# Mutating a nanobody against ribosome hibernation promoting factor

The target is bacterial ribosome hibernation promoting factor, and the site is largely exposed helix, where tyrosines and small residues lie among acids and lysines. A binder has to cover the nonpolar patches without stripping water from charged groups that it cannot then pair.

Target sequence: MNIAITFRQMDATEAVKGYATDKITKLQKFLRQPMQTQVTVSCQNREHTVEVDLHSGTQRFHAHEASDDMYASIDKVVDKLERQIRAHKDNKKGAERASERLLTPTEDD

Starting nanobody: QVQLQESGGGLVQAGGSLRLSCAASGSISRPNAMGWYRQAPGKQREFVAISPSTGTKYAGSVKGRFTISRDNAKNTVYLQMNSLEPEDTAVYYCNVDWRGSDYWGQGTQVTVSA

Co-folded model of the target and the binder:
Amino acid sequence: MNIAITFRQMDATEAVKGYATDKITKLQKFLRQPMQTQVTVSCQNREHTVEVDLHSGTQRFHAHEASDDMYASIDKVVDKLERQIRAHKDNKKGAERASERLLTPTEDD
Amino acid sequence: QVQLQESGGGLVQAGGSLRLSCAASGSISRPNAMGWYRQAPGKQREFVAISPSTGTKYAGSVKGRFTISRDNAKNTVYLQMNSLEPEDTAVYYCNVDWRGSDYWGQGTQVTVSA
Repeated sequence: MNIAITFRQMDATEAVKGYATDKITKLQKFLRQPMQTQVTVSCQNREHTVEVDLHSGTQRFHAHEASDDMYASIDKVVDKLERQIRAHKDNKKGAERASERLLTPTEDD
Repeated sequence: QVQLQESGGGLVQAGGSLRLSCAASGSISRPNAMGWYRQAPGKQREFVAISPSTGTKYAGSVKGRFTISRDNAKNTVYLQMNSLEPEDTAVYYCNVDWRGSDYWGQGTQVTVSA
């Protein structure tokens, strides 16, 4: 597992790094292979933006969020990624179509 | 210009409790966040708890056992540590995020014996 955090147009703080690392690390439990994650954190005009690019094996996920609170933006982006990861698993399982052989009754109008 | 003074560390038996405090001196008004990190022997410093402007956030390993609080009038942050385990043994560091800058205390040793 590897998490790289880059700060753009703002000073790096240990509080944000530690918080982001803790929250993002928890996504690993939904992934079978070690994740590699690039996080970009920025602040412009009081808007705190977090962008995450996450790789696990052949899977790739991307999300970004912004708000007036950096910790809230981190929470939101992690929730969005979790939903993407869970939806990806469901789509693979839901793609099988059991032989929904439908009886072909005589349709008359 | 900002000085942080930590206190409350020490030796405690497993299952016990300690309360850490950290007072920030200087001309601080309304820090962005105050929090606690720790570093165990042979490990990197890790996040424990933070009190941003709203709410409180915890590392998963301490949630439900540790409680962070702060007194904005005194620029002081507290960490109540309950149900301590030997794995909590570390030097605990206070962190203040004020106007986008990190400020750090010297650290206080917490040792939890089996």

Numbering runs sequentially along each chain, rather than by an antibody scheme. All structures and binding effects here are computed, and none is measured. Each candidate is built on the template, meaning the best design so far, and compared with it. Mutations are always in the binder.

## Candidate 1

Tyr58 to Leu changes a CDR2 residue that has no consistent contact with the target. The mutation appears strongly detrimental to predicted binding, and no reliable binding mode emerges. Contacts do not explain the loss, though the ring may support the binder's own structure. The template stays.

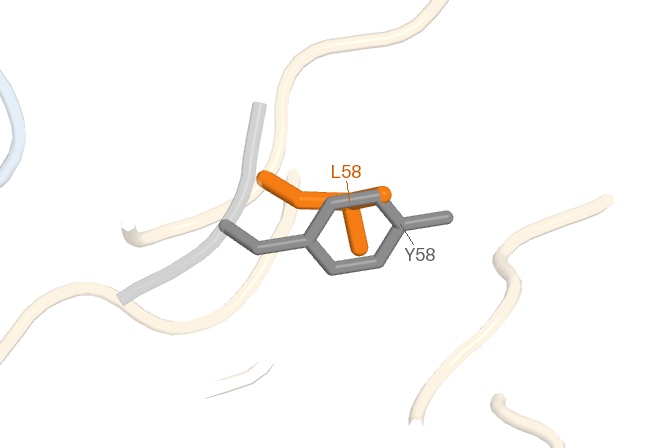
Tyr58 to Leu, with the old side chain in gray and the new in orange; target residues, blue in these close-ups, are too distant to appear here. In every panel, a dashed line is a polar contact in that particular model; the text counts only contacts that most of the models share.

## Candidate 2

Gly100 to Leu adds a side chain in CDR3, where glycine only grazes the target's Asp11 and Thr13. In comparison to the template, this binder shows a gain in predicted affinity. Leu100 rests against the target's strand residue Cys43, probably burying nonpolar surface that glycine cannot reach. This becomes the template.

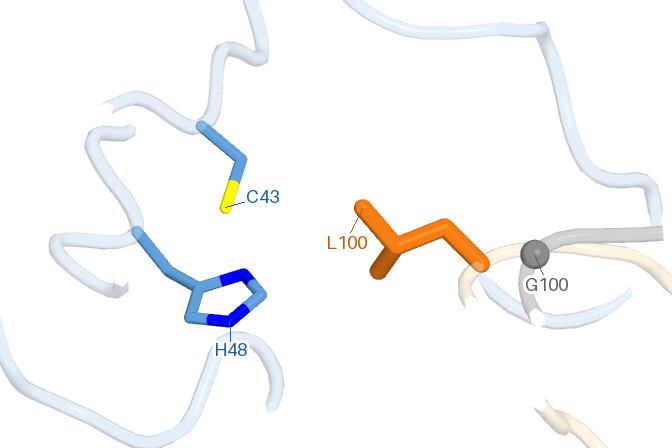
Gly100 to Leu, with target Cys43 and His48.

## Candidate 3

Ile50 to Leu is paired with Tyr58 to Leu, both in CDR2. Ile50 lies against the target's Tyr19 and Tyr71, and in this template the Tyr58 backbone hydrogen-bonds to target Lys23. The predicted binding outlook is strongly negative, with no dependable placement on the target. Leu58 is the likelier cause given candidate 1, but the pair does not separate the effects. Neither is kept.

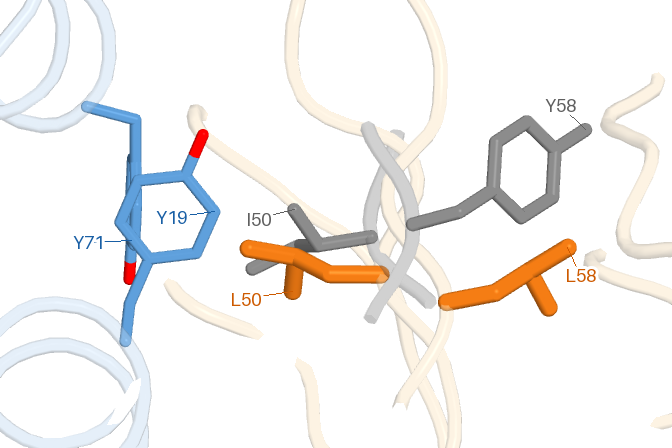
Ile50 to Leu and Tyr58 to Leu, with target Tyr19 and Tyr71.

## Candidate 4

Asp97 to Gly and Leu100 to Tyr both alter CDR3. Asp97 hydrogen-bonds to the target's Tyr71, and Leu100 touches its Cys43. Next to the template, the variant is predicted to bind far worse, and its position is uncertain. Glycine removes a hydrogen-bonding side chain and may loosen the loop, while tyrosine may be too large beside Cys43. Either could be responsible, and both are dropped.

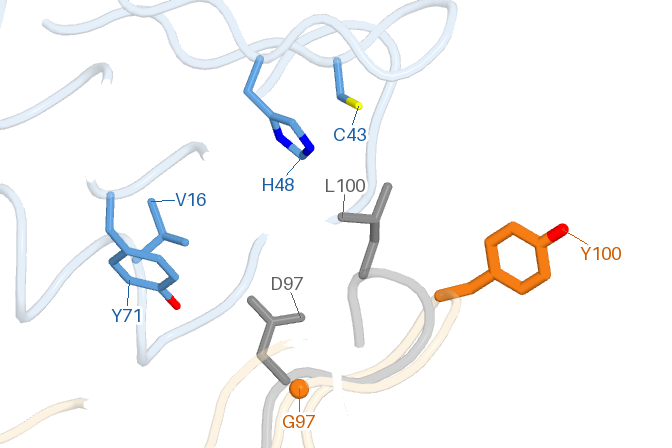
Asp97 to Gly and Leu100 to Tyr, overlaid on the earlier pose, with target Val16, Cys43, His48 and Tyr71.

## Candidate 5

Asp102 to Gln changes a CDR3 residue that sits against the target's Thr13 and hydrogen-bonds to the backbone of Glu14 and Ala15. The mutation appears highly detrimental in the prediction, leaving no well-defined complex. Those target residues begin a helix, where free backbone NH groups suit a carboxylate. A longer, neutral side chain probably caps them poorly. Asp102 stays.

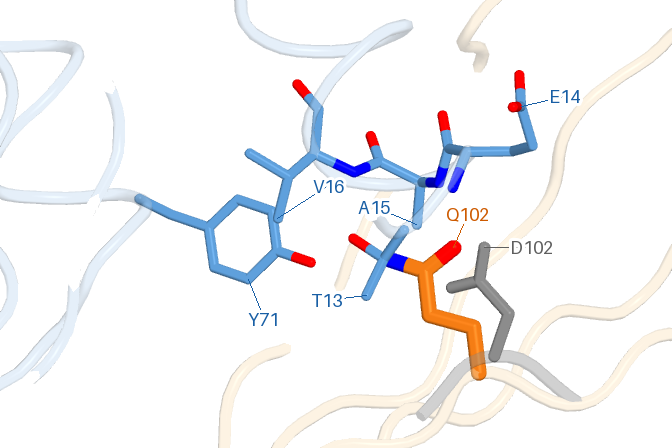
Asp102 to Gln, overlaid on the earlier pose, with target Thr13, Glu14, Ala15, Val16 and Tyr71.

## Candidate 6

Tyr58 to Leu now comes alone on the Leu100 template, where the Tyr58 backbone bonds to target Lys23. In comparison to the template, the binder shows a large loss of predicted affinity and no settled orientation. Leucine has the same backbone groups, so the effect is presumably indirect, perhaps a shift in CDR2. The mutation is not kept.

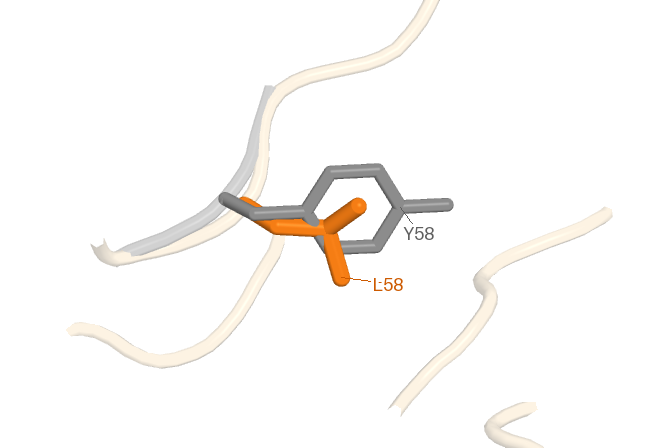
Tyr58 to Leu, overlaid on the earlier pose, with no target residue near enough to draw.

## Candidate 7

Lys57 to Met removes a charge from CDR2. The lysine lies along the target's Tyr19 and Tyr71 and forms a salt bridge with its Asp75. The computed binding outlook is strongly negative, and the binder cannot be placed reliably. Methionine offers a similar long chain, but likely gains nothing to repay the lost salt bridge. The template is unchanged.

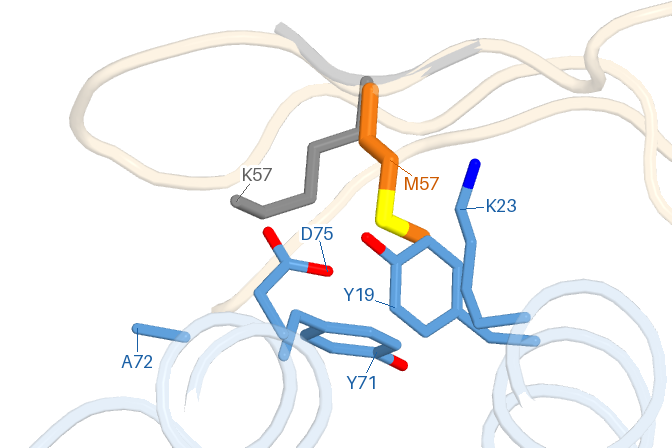
Lys57 to Met, overlaid on the earlier pose, with target Tyr19, Lys23, Tyr71, Ala72 and Asp75.

## Candidate 8

Asp102 to Asn keeps the size of the residue that meets the target backbone at Glu14 and Ala15. Next to the template, this variant is expected to bind much worse, with no credible docking arrangement. Since both amides lose, length alone is an unlikely explanation. The negative charge and paired acceptor oxygens probably matter, and aspartate is retained.

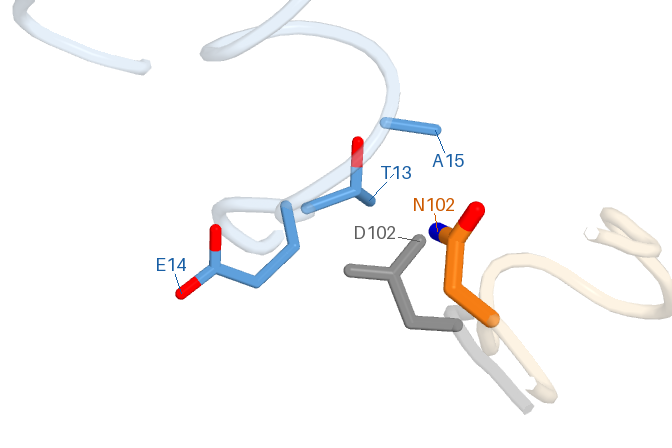
Asp102 to Asn, with target Thr13, Glu14 and Ala15.

## Candidate 9

Ala59 to Tyr enlarges a CDR2 residue that only brushes the target's Asp22 and Lys23. The mutation appears very detrimental to modelled binding, and the complex is poorly defined. The ring may crowd this charged edge, although such faint contacts give little evidence. Ala59 stays.

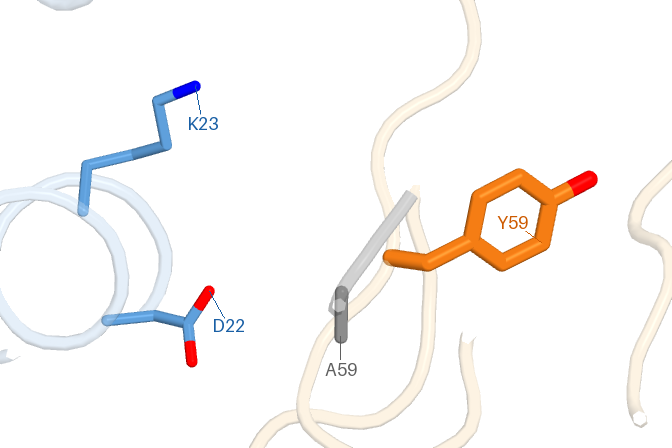
Ala59 to Tyr, with target Asp22 and Lys23.

## Candidate 10

Ala59 to Pro puts a rigid residue at the same spot near target Asp22 and Lys23. In comparison to the template, the binder shows a steep loss of predicted affinity, without a trustworthy pose. Proline removes a backbone NH and restricts the chain. With tyrosine, this suggests a position that tolerates neither bulk nor distortion, and the template stands.

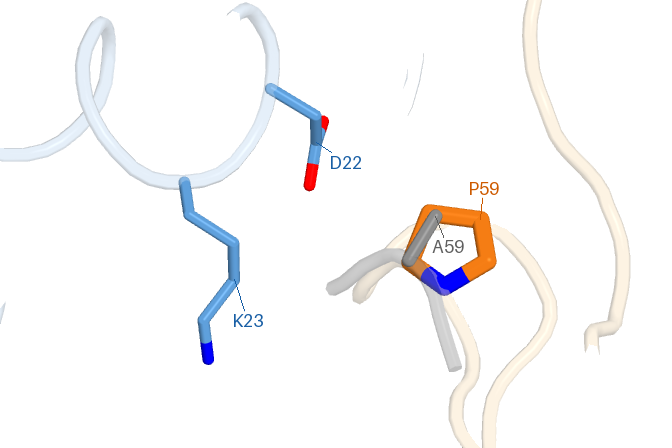
Ala59 to Pro, with target Asp22 and Lys23.

## Candidate 11

Tyr58 to Met places a flexible side chain on the residue whose backbone bonds to target Lys23. The predicted binding outlook is strongly negative, and no clear binding mode is found. As with leucine, direct contacts do not account for this. In this template CDR2 may depend on the ring, so Tyr58 stays.

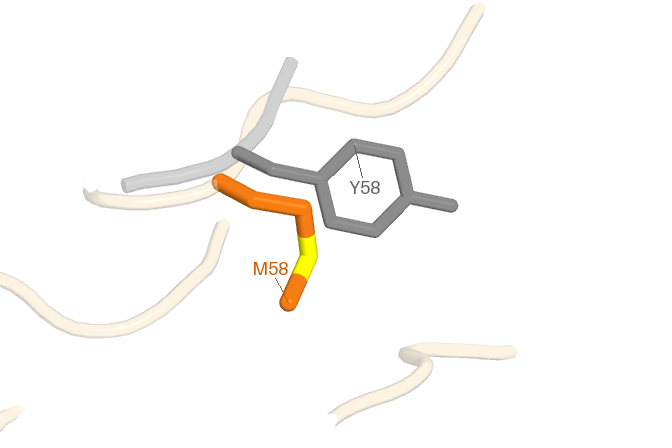
Tyr58 to Met, with no target residue near enough to draw.

## Candidate 12

Lys57 to Thr is combined with Tyr58 to Leu. Lys57 contacts the target's Tyr19, Tyr71 and Asp75, and the Tyr58 backbone bonds to its Lys23. Next to the template, the variant is predicted to bind better.

Thr57 sits against target Tyr19, Asp22 and Lys23 and hydrogen-bonds to Asp22 and Lys26, while the Leu58 backbone also bonds to Lys26. The framework shifts too: binder Tyr37 leaves target Ala15 and Gly18 to contact Glu14 and bond to its backbone, and binder Phe47 gains Gly18.

A short hydroxyl side chain plausibly lets CDR2 settle differently along the helix, replacing the salt bridge with hydrogen bonds. Leu58 is tolerated in this setting, but Thr57 is not tested alone, so the gain belongs to the pair. Both enter the template.

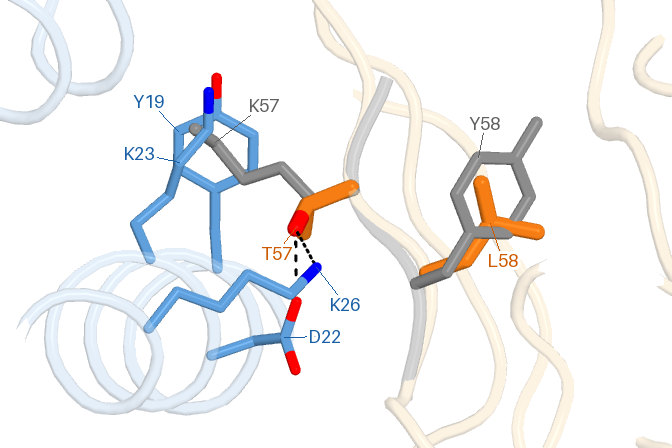
Lys57 to Thr and Tyr58 to Leu, with the old binder overlaid on the new pose and target Tyr19, Asp22, Lys23 and Lys26.

## Candidate 13

Ser53 to Arg changes a CDR2 residue at the fringe of the target's loop residue Asp69. The mutation appears beneficial to predicted binding. Arg53 also makes only glancing contact with Asp69, so contacts do not explain the gain, although longer-range charge attraction could contribute. Arg53 is carried forward.

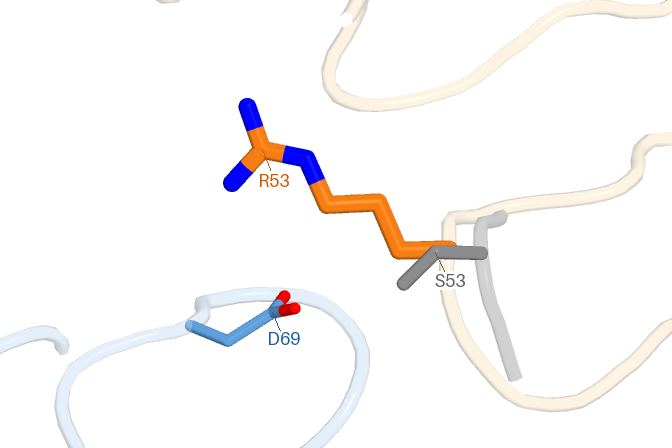
Ser53 to Arg, with target Asp69.

## Candidate 14

Ile50 to Leu comes with Leu100 to Ile. In this template, Ile50 touches the target's Ala15 and Tyr19, and Leu100 lies against its Met10, Cys43 and His48. In comparison to the template, the binder shows a large loss of computed affinity.

Leu50 keeps its neighbors and adds target Tyr71. Ile100, however, loses Cys43 and His48 and only skims Met10, Asp11 and Thr13. Branching next to the backbone may keep it from reaching the strand surface, making it the likelier cause. The pair is discarded.

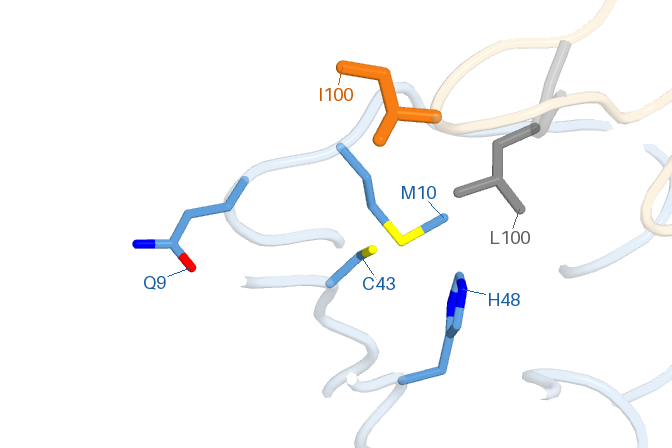
Leu100 to Ile, with target Gln9, Met10, Cys43 and His48.

## Candidate 15

Ile50 to Leu now comes alone, replacing the residue that touches target Ala15 and Tyr19. The predicted binding outlook is positive. Leu50 again reaches target Tyr71 as well, probably because its more distant branch fills the space between the tyrosines better. Elsewhere, binder Thr56 gains a backbone hydrogen bond to target Lys23, and binder Asn32 loses contact with Tyr71. The result also points to Ile100 as the liability in candidate 14. Leu50 joins the template.

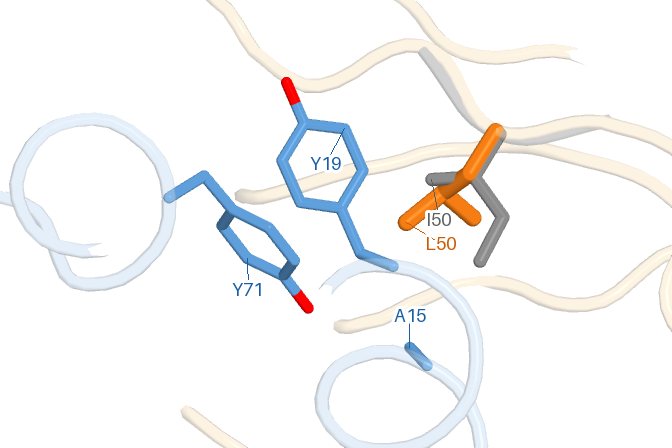
Ile50 to Leu, with target Ala15, Tyr19 and Tyr71.

## Candidate 16

Leu50 to Asp introduces a charge where leucine meets the target's Ala15, Tyr19 and Tyr71. Next to the template, the variant is predicted to bind far worse, and no convincing complex forms. A carboxylate here would likely lose its water without finding an opposite charge, while covering less nonpolar surface. Leu50 stays.

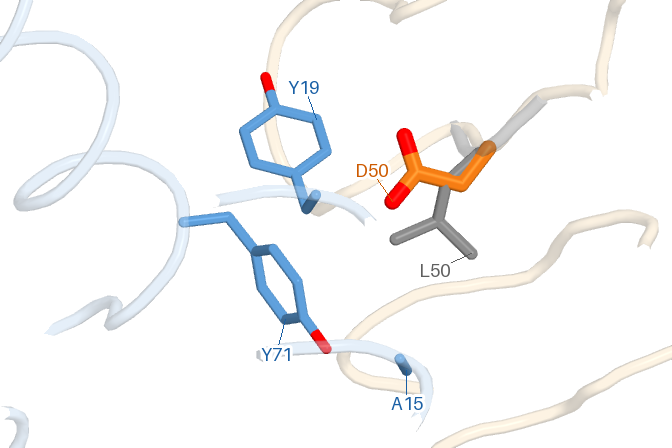
Leu50 to Asp, overlaid on the earlier pose, with target Ala15, Tyr19 and Tyr71.

## Candidate 17

Thr57 to Phe replaces the residue that lies against target Tyr19, Asp22 and Lys23 and hydrogen-bonds to Asp22 and Lys26. The mutation appears severely detrimental to predicted binding, with no reliable placement. The ring cannot supply the hydroxyl's bonds and may crowd the helix. Like methionine earlier, it leaves nearby target charges without a side-chain partner. Thr57 is retained.

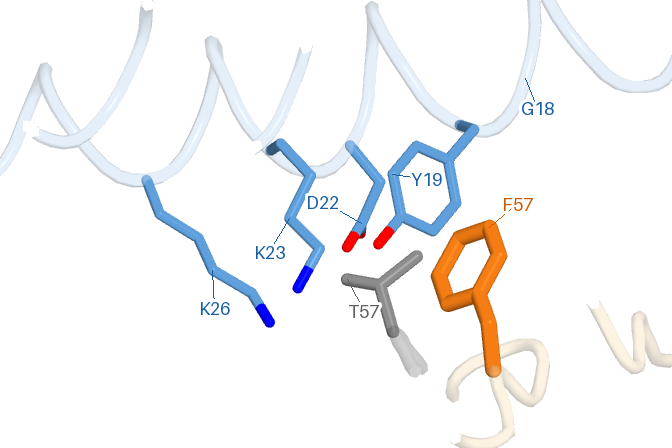
Thr57 to Phe, with target Gly18, Tyr19, Asp22, Lys23 and Lys26.

## The resulting design

The best design is candidate 15, carrying Ile50 to Leu, Ser53 to Arg, Lys57 to Thr, Tyr58 to Leu and Gly100 to Leu. It is predicted to bind far better than the starting nanobody, with a confidently modelled interface.

Final sequence: QVQLQESGGGLVQAGGSLRLSCAASGSISRPNAMGWYRQAPGKQREFVALSPRTGTTLAGSVKGRFTISRDNAKNTVYLQMNSLEPEDTAVYYCNVDWRLSDYWGQGTQVTVSA

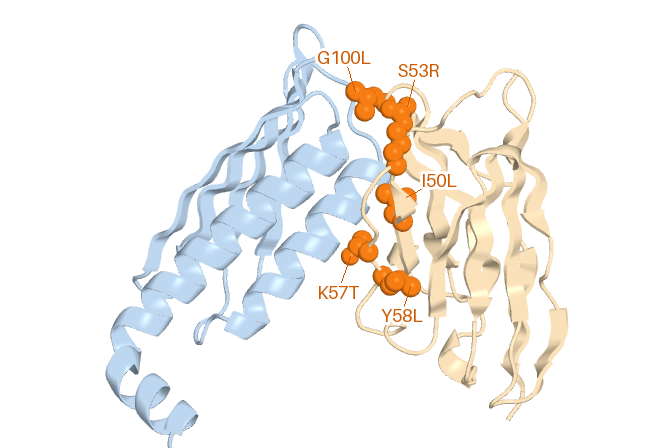
The final complex, with the target in pale blue, the binder in pale orange and side chains that differ from the start as orange spheres.

## What this target wants

The predictions favor nonpolar cover over the target's Ala15, Tyr19 and Tyr71. Leucine at binder position 50 serves best among the residues tried, with Ala33 and Pro52 alongside and Asp97 hydrogen-bonding to Tyr71. Leucine is also favored at binder position 100, against target Cys43 and His48.

At the start of the target helix, the models favor binder Asp102, whose carboxylate meets the backbone of Glu14 and Ala15. The binder's framework residues Tyr37 and Trp104 cover Glu14, and Phe47 covers Gly18 and Asp22. Farther along, target Asp22, Lys23 and Lys26 are best matched by a small hydroxyl side chain at binder position 57 and the backbone of positions 56 and 58. Arginine is favored at 53, near target Asp69, for less certain reasons.

The predictions argue against aspartate at binder position 50, large nonpolar residues at 57, tyrosine or proline at 59, neutral amides at 102 and probably isoleucine at 100. They also disfavor combining Gly97 with Tyr100. Replacing Tyr58 is favored only as leucine together with Thr57, so these neighbors are best treated as a unit.